# Antibody variants against a Lachnospiraceae tetratricopeptide repeat protein

The target is a tetratricopeptide repeat protein from Lachnospiraceae: MFYYDQPADMVLYQGLALRELGDEKGACACFNSLLDYGERHLEDRPQVDYFAVSLPDFLVFEEDRTLADQVHCHYLMGLACFGYGRKEEASRAFRRALELDHSHLNCRIYLEMAEETAG

The starting antibody Fv, numbered sequentially along its heavy (HC) and light (LC) chains, is: VH: EVQLVESGGGLVQPGRSLRLSCTASGFTISDDWMSWVRQAPGKGLEWVAEIKDEANNYHTEYAESVKGRFTISRDDSKSIVYLQMNSLRTEDTALYYCTRRVNSIDKDDDDFRNYMDVWGKGTTVTVSS VL: DIQMTQSPSSVSASVGDRVTITCRASQSTYGGLNWYQQKPGKAPKLLIYAAKKLQSGVPSRFSGSGSGTDFTLTISSLQPEDFASYFCQQVFSYRLTFGGGTKVEME

A model of the two together, with the target as the first chain:
């Protein structure tokens, strides 16, 4: 899906371009930002606005969190690993995201790329 | 020659403060992440704090055990890293190492380097009544 | 924080022995795992980074393996200078953690 994944693709490609230009630190910063975002969102407990919910509704909201967020985090960590050249770890992250959302197009594309060069 | 030299350790009472300094020579710290790692007598290594480079907005991180009490900072023009240690406790007693953390990618061979390759000899902090 | 469980805590071995040290992370480190050697009274020295890449100047008898959460450092034929403590380190998380260490000592 374009909307949800598009900014992450831009960050990856910015890092790849910086690496081609010889800016190794700038490239790492791009990949680090993807990894950091993914890791922080898996460990953060983002606040739900509790003033509008009862306890049963609160539990539902927490569980509705967030398959999409998990997919996104694993996708971002996969992109970071791909940028670092850690193809086996990238494949693992993309496969984890695809286990949660089989139809994630960009994960399938990047997984194929990572496994093609890992062999 | 690449070198890190720590100073500022000593014997202090609980609740007091110390400021450690780490001076780099033989390289420019401006492109590197700088960290403090401590080792209590007879114990393992414990990461304490880290300050990143300009490309990462000089972001700092702290171990949970020291967050709110310790502050890492850097002065790249002097090639010095500081660790301000406030509200010291007896469990802060350790040998404190300053380290350089490499975080870079070689453009030609996909070699992501992310490790601590330069260590000082350490400075001893003893917190005791 | 990612907990790093290192085992064994110590091992007695003789020159020429094969020594295996394991490190388990509480969650995937995505390849961000290093191994350090520390001799008494000295600072740690990097041996292996990215789980399996040998640092320049480190003898080829040292090797690293593993992925995800389970990692191994192997010394294929122990030499007298290899009696030391060894630490794994994860560098994936924004808070770094070391394993508890393994002391390799002469039998």
């Amino acid at each position: 899906m374009f909307y949800y994944d598009q900014p992450a693709d831009m960050v990856l490609y910015q890092g790849l371009a910086l690496r081609e230009l010889g800016d190794e630190k700038g490239a790492c910063a791009c990949f680090n930002s993807l990894l950091d975002y993914g890791e922080r969102h898996l460990e953060d407990r983002p606040q739900v606005d509790y003033f509008a919910v009862s306890l049963p509704d609160f539990l539902v909201f927490e569980e509705d969190r967030t398959l999409a967020d998990q997919v996104h985090c694993h996708y971002l960590m996969g992109l970071a690993c791909f940028g670092y050249g850690r193809k086996e770890e990238a494949s693992r992250a993309f496969r984890r995201a695809l286990e949660l959302d089989h139809s994630h197009l960009n994960c399938r594309i990047y997984l194929e790329m990572a496994e093609e060069t890992a062999g | 020659e690449v070198q890190l030299v720590e100073s500022g350790g000593g014997l202090v009472q609980p609740g007091r403060s110390l400021r450690l300094s780490c001076t780099a020579s033989g390289f420019t710290i401006s492109d590197d992440w700088m960290s403090w790692v401590r080792q209590a007598p007879g114990k393992g290594l414990e990461w304490v704090a880290e300050i990143k480079d300009e490309a990462n907005n000089y972001h700092t991180e702290y171990a949970e055990s020291v967050k709110g009490r310790f502050t890492i900072s850097r002065d790249d023009s002097k090639s010095i890293v500081y660790l301000q240690m406030n509200s010291l406790r007896t469990e802060d007693t350790a040998l404190y190492y300053c380290t350089r953390r490499v975080n870079s990618i070689d453009k030609d061979d996909d070699d992501f380097r992310n490790y601590m390759d330069v260590w000082g000899k350490g400075t001893t902090v003893t917190v005791s009544s | 924080d990612i907990q790093m469980t290192q085992s064994p805590s110590s091992v007695s071995a003789s020159v020429g022995d094969r020594v295996t040290i394991t490190c388990r992370a509480s969650q995937s480190t995505y390849g961000g795992l290093n191994w350090y050697q520390q001799k008494p009274g000295k600072a740690p020295k990097l041996l292996i980074y990215a789980a399996k890449k040998l640092q320049s100047g480190v003898p080829s008898r040292f090797s690293g393996s593993g992925s995800g959460t389970d990692f191994t450092l192997t010394i294929s034929s122990l030499q007298p200078e290899d009696f030391a403590s060894y630490f794994c380190q994860q560098v994936f998380s924004y808070r770094l953690t070391f394993g508890g260490g393994t002391k390799v000592e002469m039998e």

All structures and binding effects described here are computed predictions, and none has been measured.

## The CDR-H3 and light-chain contacts

Step 1 combines HC K107->H, LC F92->Y and LC Y94->F. HC K107 makes a backbone hydrogen bond with target E24, LC F92 rests against target L35, E39 and M77, and LC Y94 lies along target R40 with a backbone hydrogen bond to E39. Predicted affinity falls far below that of the starting design, which remains the reference. The variant cannot be placed reliably on the target, and the effects of the replacements cannot be separated here.

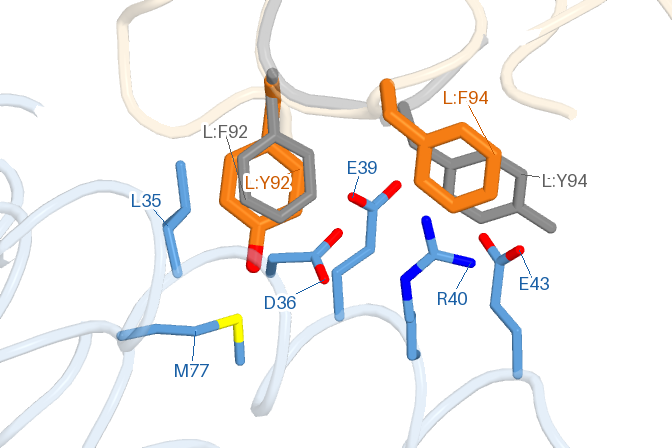
LC F92->Y and LC Y94->F are overlaid on the reference pose near target L35, E39, R40 and M77, with old side chains gray, new ones orange and target residues blue. These views use one predicted model apiece and draw its polar contacts as dashes; the discussion ignores those that don't recur across predictions.

Step 2 makes the single replacement LC G32->I, at a glycine that only grazes target R86. The variant comes out far behind in the prediction. No dependable complex is modelled, but a bulky, branched side chain may crowd this spot or distort CDR-L1.

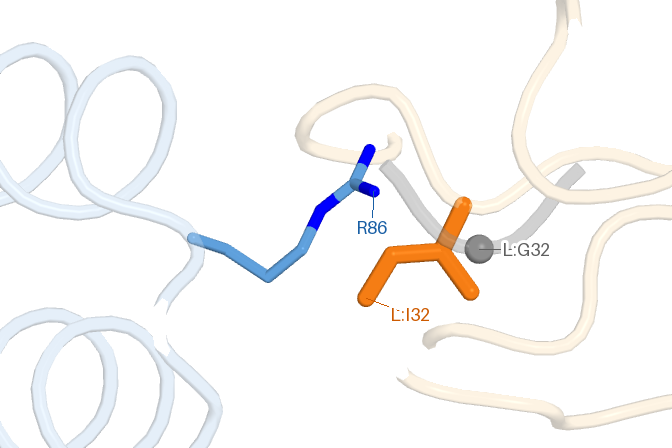
LC G32->I is shown beside target R86.

Step 3 joins HC N103->F, HC I105->F and LC Y30->I. HC N103 hydrogen-bonds to target N32 and has a backbone bond with K25, while HC I105 nestles among target R19, C28, F31 and Y84. LC Y30 covers target M77, C81 and A93 and makes a backbone hydrogen bond with R86. Predicted binding is greatly reduced, and the binding mode becomes uncertain. Three well-connected positions change at once, so any of them could be responsible.

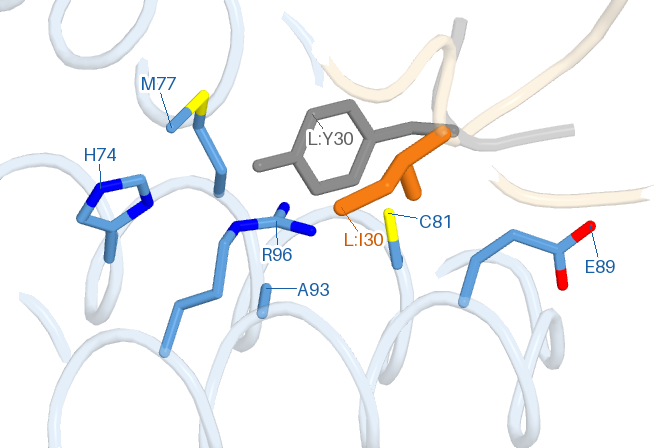
LC Y30->I is shown with target H74, M77, C81 and A93.

Step 4 applies HC I105->F alone, at the same contact with target R19, C28, F31 and Y84. Predicted affinity falls steeply, with no trustworthy placement. This replacement could therefore account for step 3, although that does not clear the other two. The site probably suits a compact aliphatic group better than a larger, rigid ring.

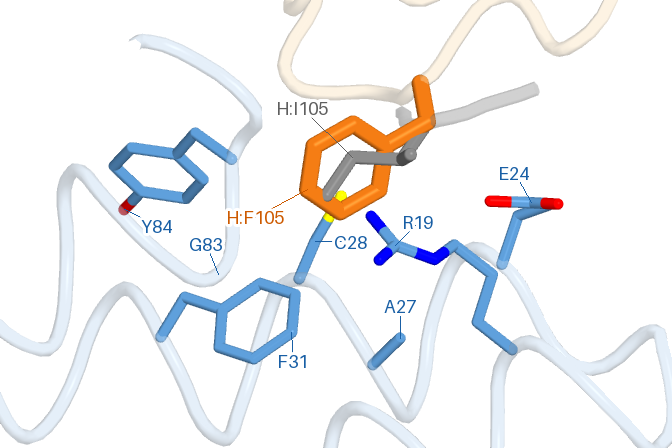
HC I105->F is shown among target R19, C28, F31 and Y84.

## The heavy-chain loops and neighboring CDR-L1

Step 5 pairs HC N56->H with LC S28->R. HC N56 has only marginal contact with target A29 and N32, as LC S28 does with target E89. The pair comes out far behind the reference in the prediction. No reliable complex emerges, and the sparse original contacts do not explain so large a loss.

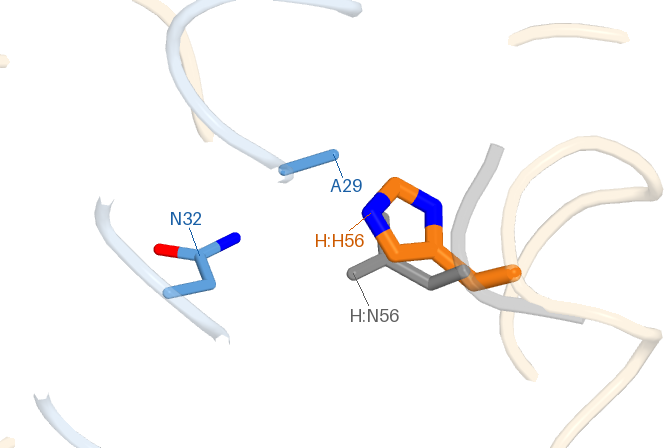
HC N56->H is overlaid on the reference pose beside target A29 and N32.

In step 6, HC D31->W replaces a CDR-H1 residue that forms a backbone hydrogen bond with target K25. Predicted binding is sharply reduced, and the new contacts cannot be assigned. A backbone bond needs no particular side chain, so the bulk of tryptophan is a plausible cause.

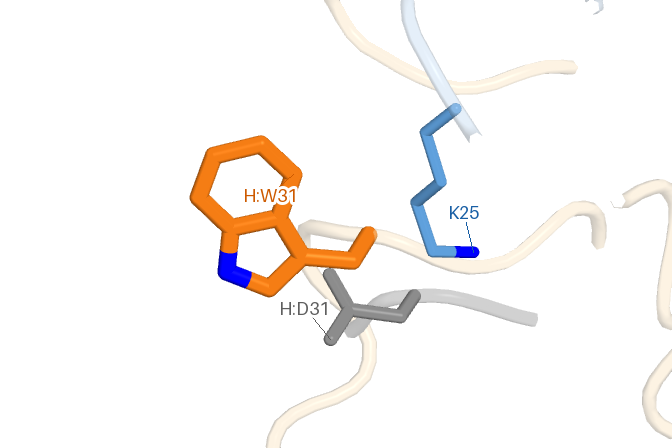
HC D31->W is shown next to target K25.

Step 7 introduces HC D31->Q, HC A55->L and HC F112->Y. HC D31 has its backbone bond with target K25, HC A55 brushes target A29, and HC F112 sits against target C28, Y84 and R86. Predicted affinity rises, and all three replacements pass into the new reference.

HC Q31 keeps the backbone bond, and both it and HC L55 now lean on target K25. HC Y112 retains the contacts of the phenylalanine. Elsewhere, LC Y30 gains contact with target E89, while HC K107 loses its bond to target E24. Better enclosure of the long aliphatic stem of target K25 may explain the gain, but no single replacement can be credited.

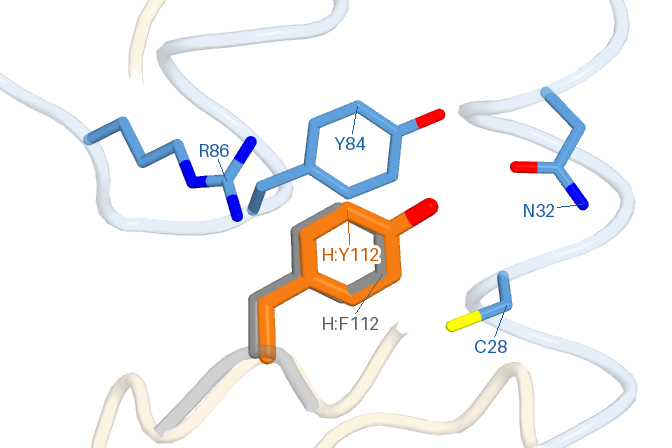
HC F112->Y is shown with target C28, N32, Y84 and R86.

Step 8 changes CDR-H3 through HC I105->G, HC D106->G and HC Y112->T. In the reference, HC I105 touches target R19, C28 and Y84, HC D106 lies near the similarly charged target E24, and HC Y112 meets target C28, Y84 and R86. The prediction puts this variant far behind, without a well-defined complex. Any relief of charge repulsion is probably outweighed by lost hydrophobic contact and the flexibility of two added glycines.

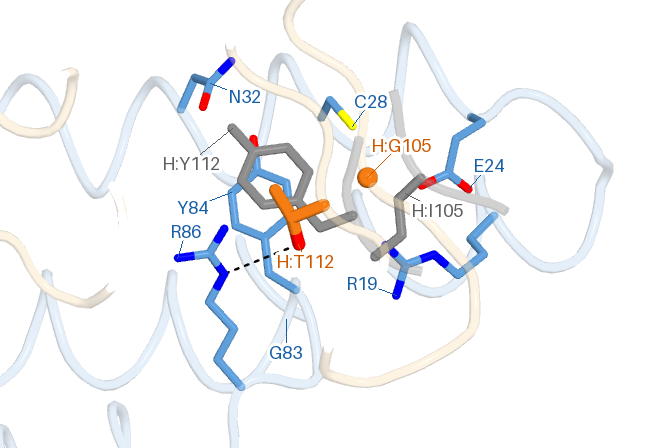
HC I105->G and HC Y112->T are shown with target R19, C28, Y84 and R86.

Step 9 combines HC Y112->L with LC G31->V. The HC Y112 ring contacts target C28, Y84 and R86, and LC G31 makes a backbone hydrogen bond with that same arginine. A large fall in predicted affinity follows, leaving the geometry unresolved. Leucine may be a poor substitute for a flat ring, or valine may strain a backbone shape that glycine allows.

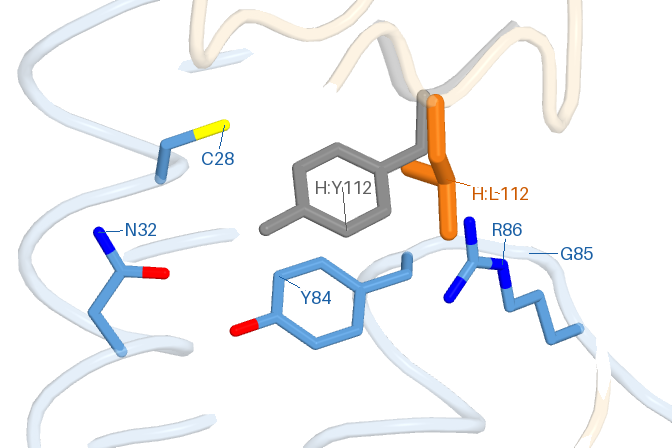
HC Y112->L is overlaid on the reference pose near target C28, Y84 and R86.

Step 10 makes HC K52->R and HC L55->W in CDR-H2, where the lysine forms a salt bridge with target D36 and the leucine touches target K25. Predicted binding is improved, and this variant becomes the reference.

HC R52 preserves the salt bridge, and HC W55 lies against target K25. That lysine also gains a salt bridge with HC D53 and a backbone hydrogen bond with HC N103, though it loses its packing against HC Q31. The backbone bond between HC K107 and target E24 returns. The broad indole may hold target K25 in a favorable position, and arginine may reach target D36 more easily, but their shares of the gain are unknown.

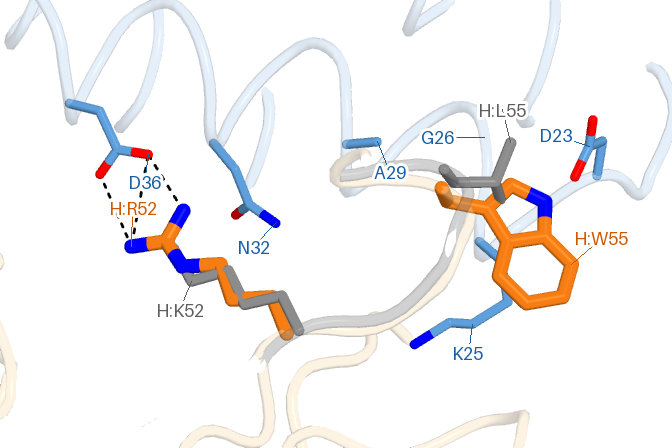
HC L55->W and HC K52->R are shown with target K25, A29, N32 and D36.

## The patches around target M77, N32 and R19

Step 11 tests LC F92->Y by itself, at the ring that contacts target L35, E39 and M77. Predicted affinity falls heavily, and no credible binding mode is found. The added hydroxyl may be crowded or buried without a partner in this partly nonpolar patch. The same replacement may have contributed to the loss in step 1.

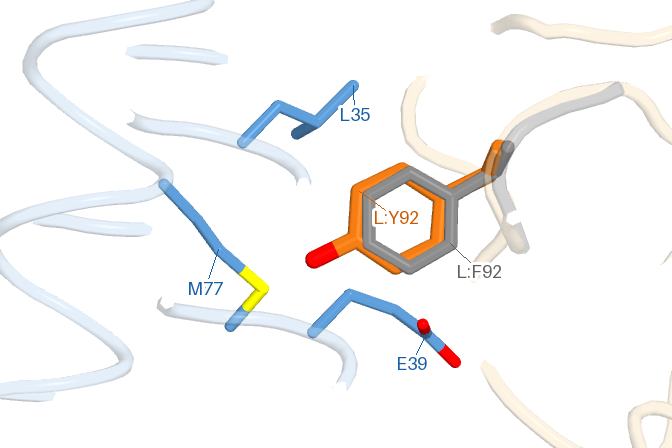
LC F92->Y is overlaid on the reference pose against target L35, E39 and M77.

In step 12, HC N103->L replaces the asparagine that hydrogen-bonds to target N32 and has a backbone bond with target K25. The variant comes out far behind in the prediction, with its contacts undetermined. Leucine is similar in size but lacks the amide, which suggests that polarity matters here, either for meeting the target or for shaping CDR-H3.

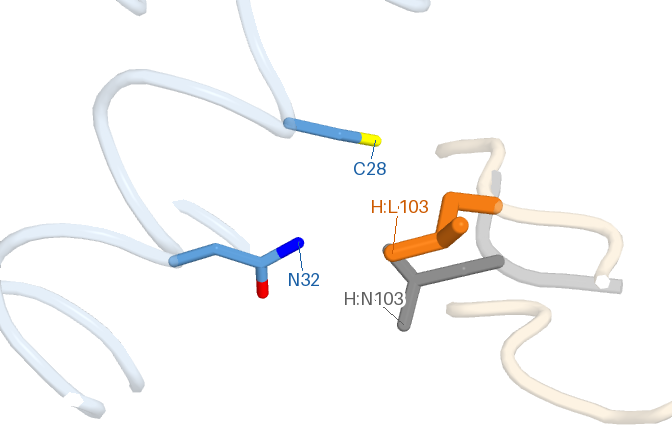
HC N103->L is shown beside target C28 and N32.

Step 13 brings together HC R52->Y, HC D53->E and HC D110->Y. The original residues form salt bridges with target D36, K25 and R19, respectively. Predicted binding is greatly reduced, and the modelled complex is unreliable. The tyrosines remove two charge pairs and the longer glutamate may misalign the third, although none of these effects is isolated.

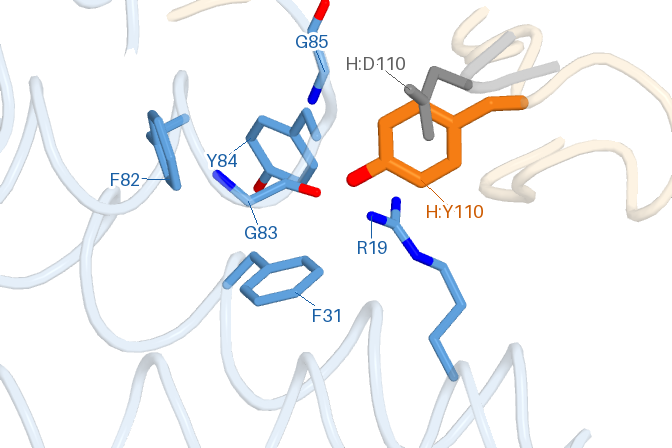
HC D110->Y is overlaid on the reference pose near target R19, Y84 and G85.

## The CDR-L1 and CDR-L3 loops

Step 14 makes LC G32->P, at the glycine in light contact with target R86. This variant comes out ahead in the prediction and is carried forward as the reference.

LC P32 now presses against target R86. Target R92 gains a hydrogen bond with LC S28 and a backbone bond with LC T29, while LC Y30 trades contact with target C81 for H74. Proline probably settles CDR-L1 into a shape that fits this surface. Since isoleucine does so poorly here, the compact ring and restrained backbone seem to matter more than added hydrophobicity.

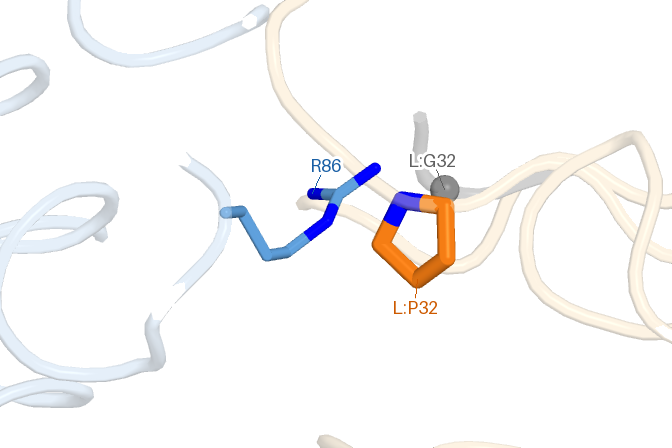
LC G32->P is shown beside target R86.

Step 15 applies LC S93->G to a serine that hydrogen-bonds to target E39 through both backbone and side chain. Predicted binding is essentially unchanged, so the reference keeps its serine. LC G93 retains the backbone bond, and LC F92 picks up contact with target E43. The hydroxyl appears to contribute little, or the new contact offsets its loss.

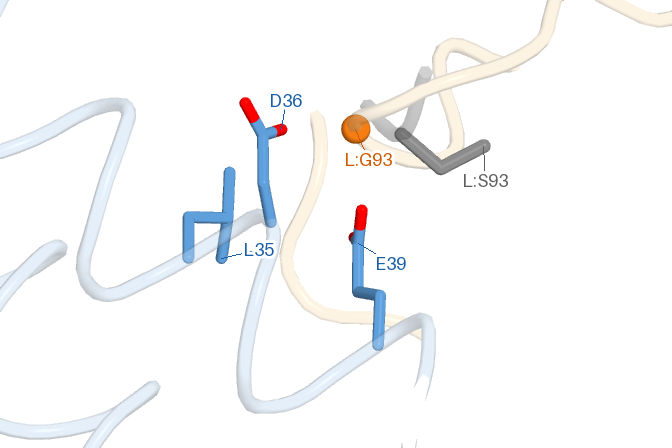
LC S93->G is shown with target L35, D36 and E39.

Step 16 introduces LC Y30->M. The tyrosine lies against target H74, M77, R92 and A93, with a hydrogen bond to H74 and a backbone bond with R86. Predicted affinity falls. LC M30 still reaches target M77 and R92 and also touches C81 and E89, but both hydrogen bonds disappear. A flexible nonpolar chain apparently supplies only part of what the ring and its hydroxyl provide.

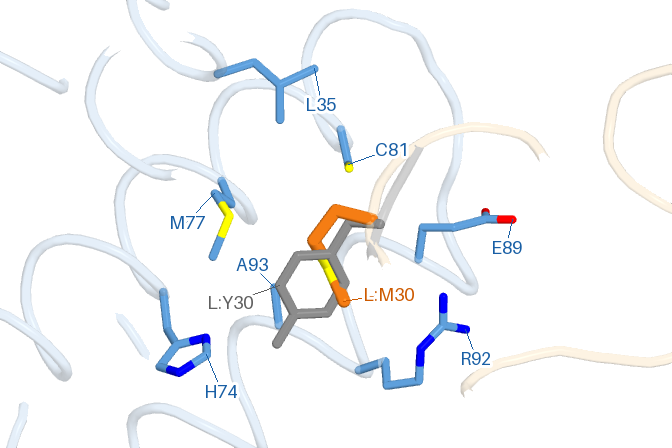
LC Y30->M is shown among target H74, M77, C81, E89 and R92.

## The whole interface

The best design is the variant from step 14, carrying HC D31->Q, HC K52->R, HC A55->W, HC F112->Y and LC G32->P. It comes out far ahead of the start in the prediction, and its interface is modelled with confidence.

Its sequence is: VH: EVQLVESGGGLVQPGRSLRLSCTASGFTISQDWMSWVRQAPGKGLEWVAEIRDEWNNYHTEYAESVKGRFTISRDDSKSIVYLQMNSLRTEDTALYYCTRRVNSIDKDDDDYRNYMDVWGKGTTVTVSS VL: DIQMTQSPSSVSASVGDRVTITCRASQSTYGPLNWYQQKPGKAPKLLIYAAKKLQSGVPSRFSGSGSGTDFTLTISSLQPEDFASYFCQQVFSYRLTFGGGTKVEME

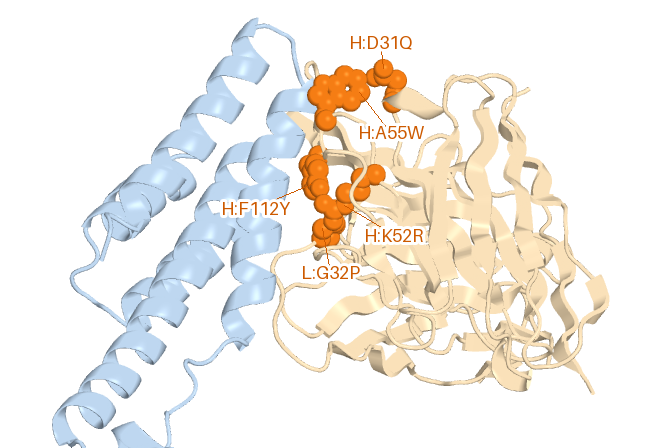
The final complex is shown with the target pale blue, the binder pale orange and the side chains that differ from the start as orange spheres.

The predictions favor a binder that covers two largely nonpolar patches with closely fitted side chains. Around target C28, F31 and Y84, they prefer aliphatic HC I105 and an aromatic ring at HC 112. Around target M77, they prefer LC Y30, with its hydrogen bond to target H74, and LC F92 toward target E39. LC P32 adds a compact contact with target R86.

Around these patches, the favored design pairs HC R52, HC D53 and HC D110 with the opposite charges of target D36, K25 and R19. It also places HC W55 and polar HC Q31 at target K25, although the support for these five choices comes from combined replacements. Polar HC N103 is preferred over leucine, whereas the side chain of LC S93 appears dispensable.

The predictions argue against tryptophan at HC 31, phenylalanine at HC 105, isoleucine at LC 32, tyrosine at LC 92 and, less strongly, methionine at LC 30. They also disfavor stripping several side chains from CDR-H3 or disturbing several salt bridges at once.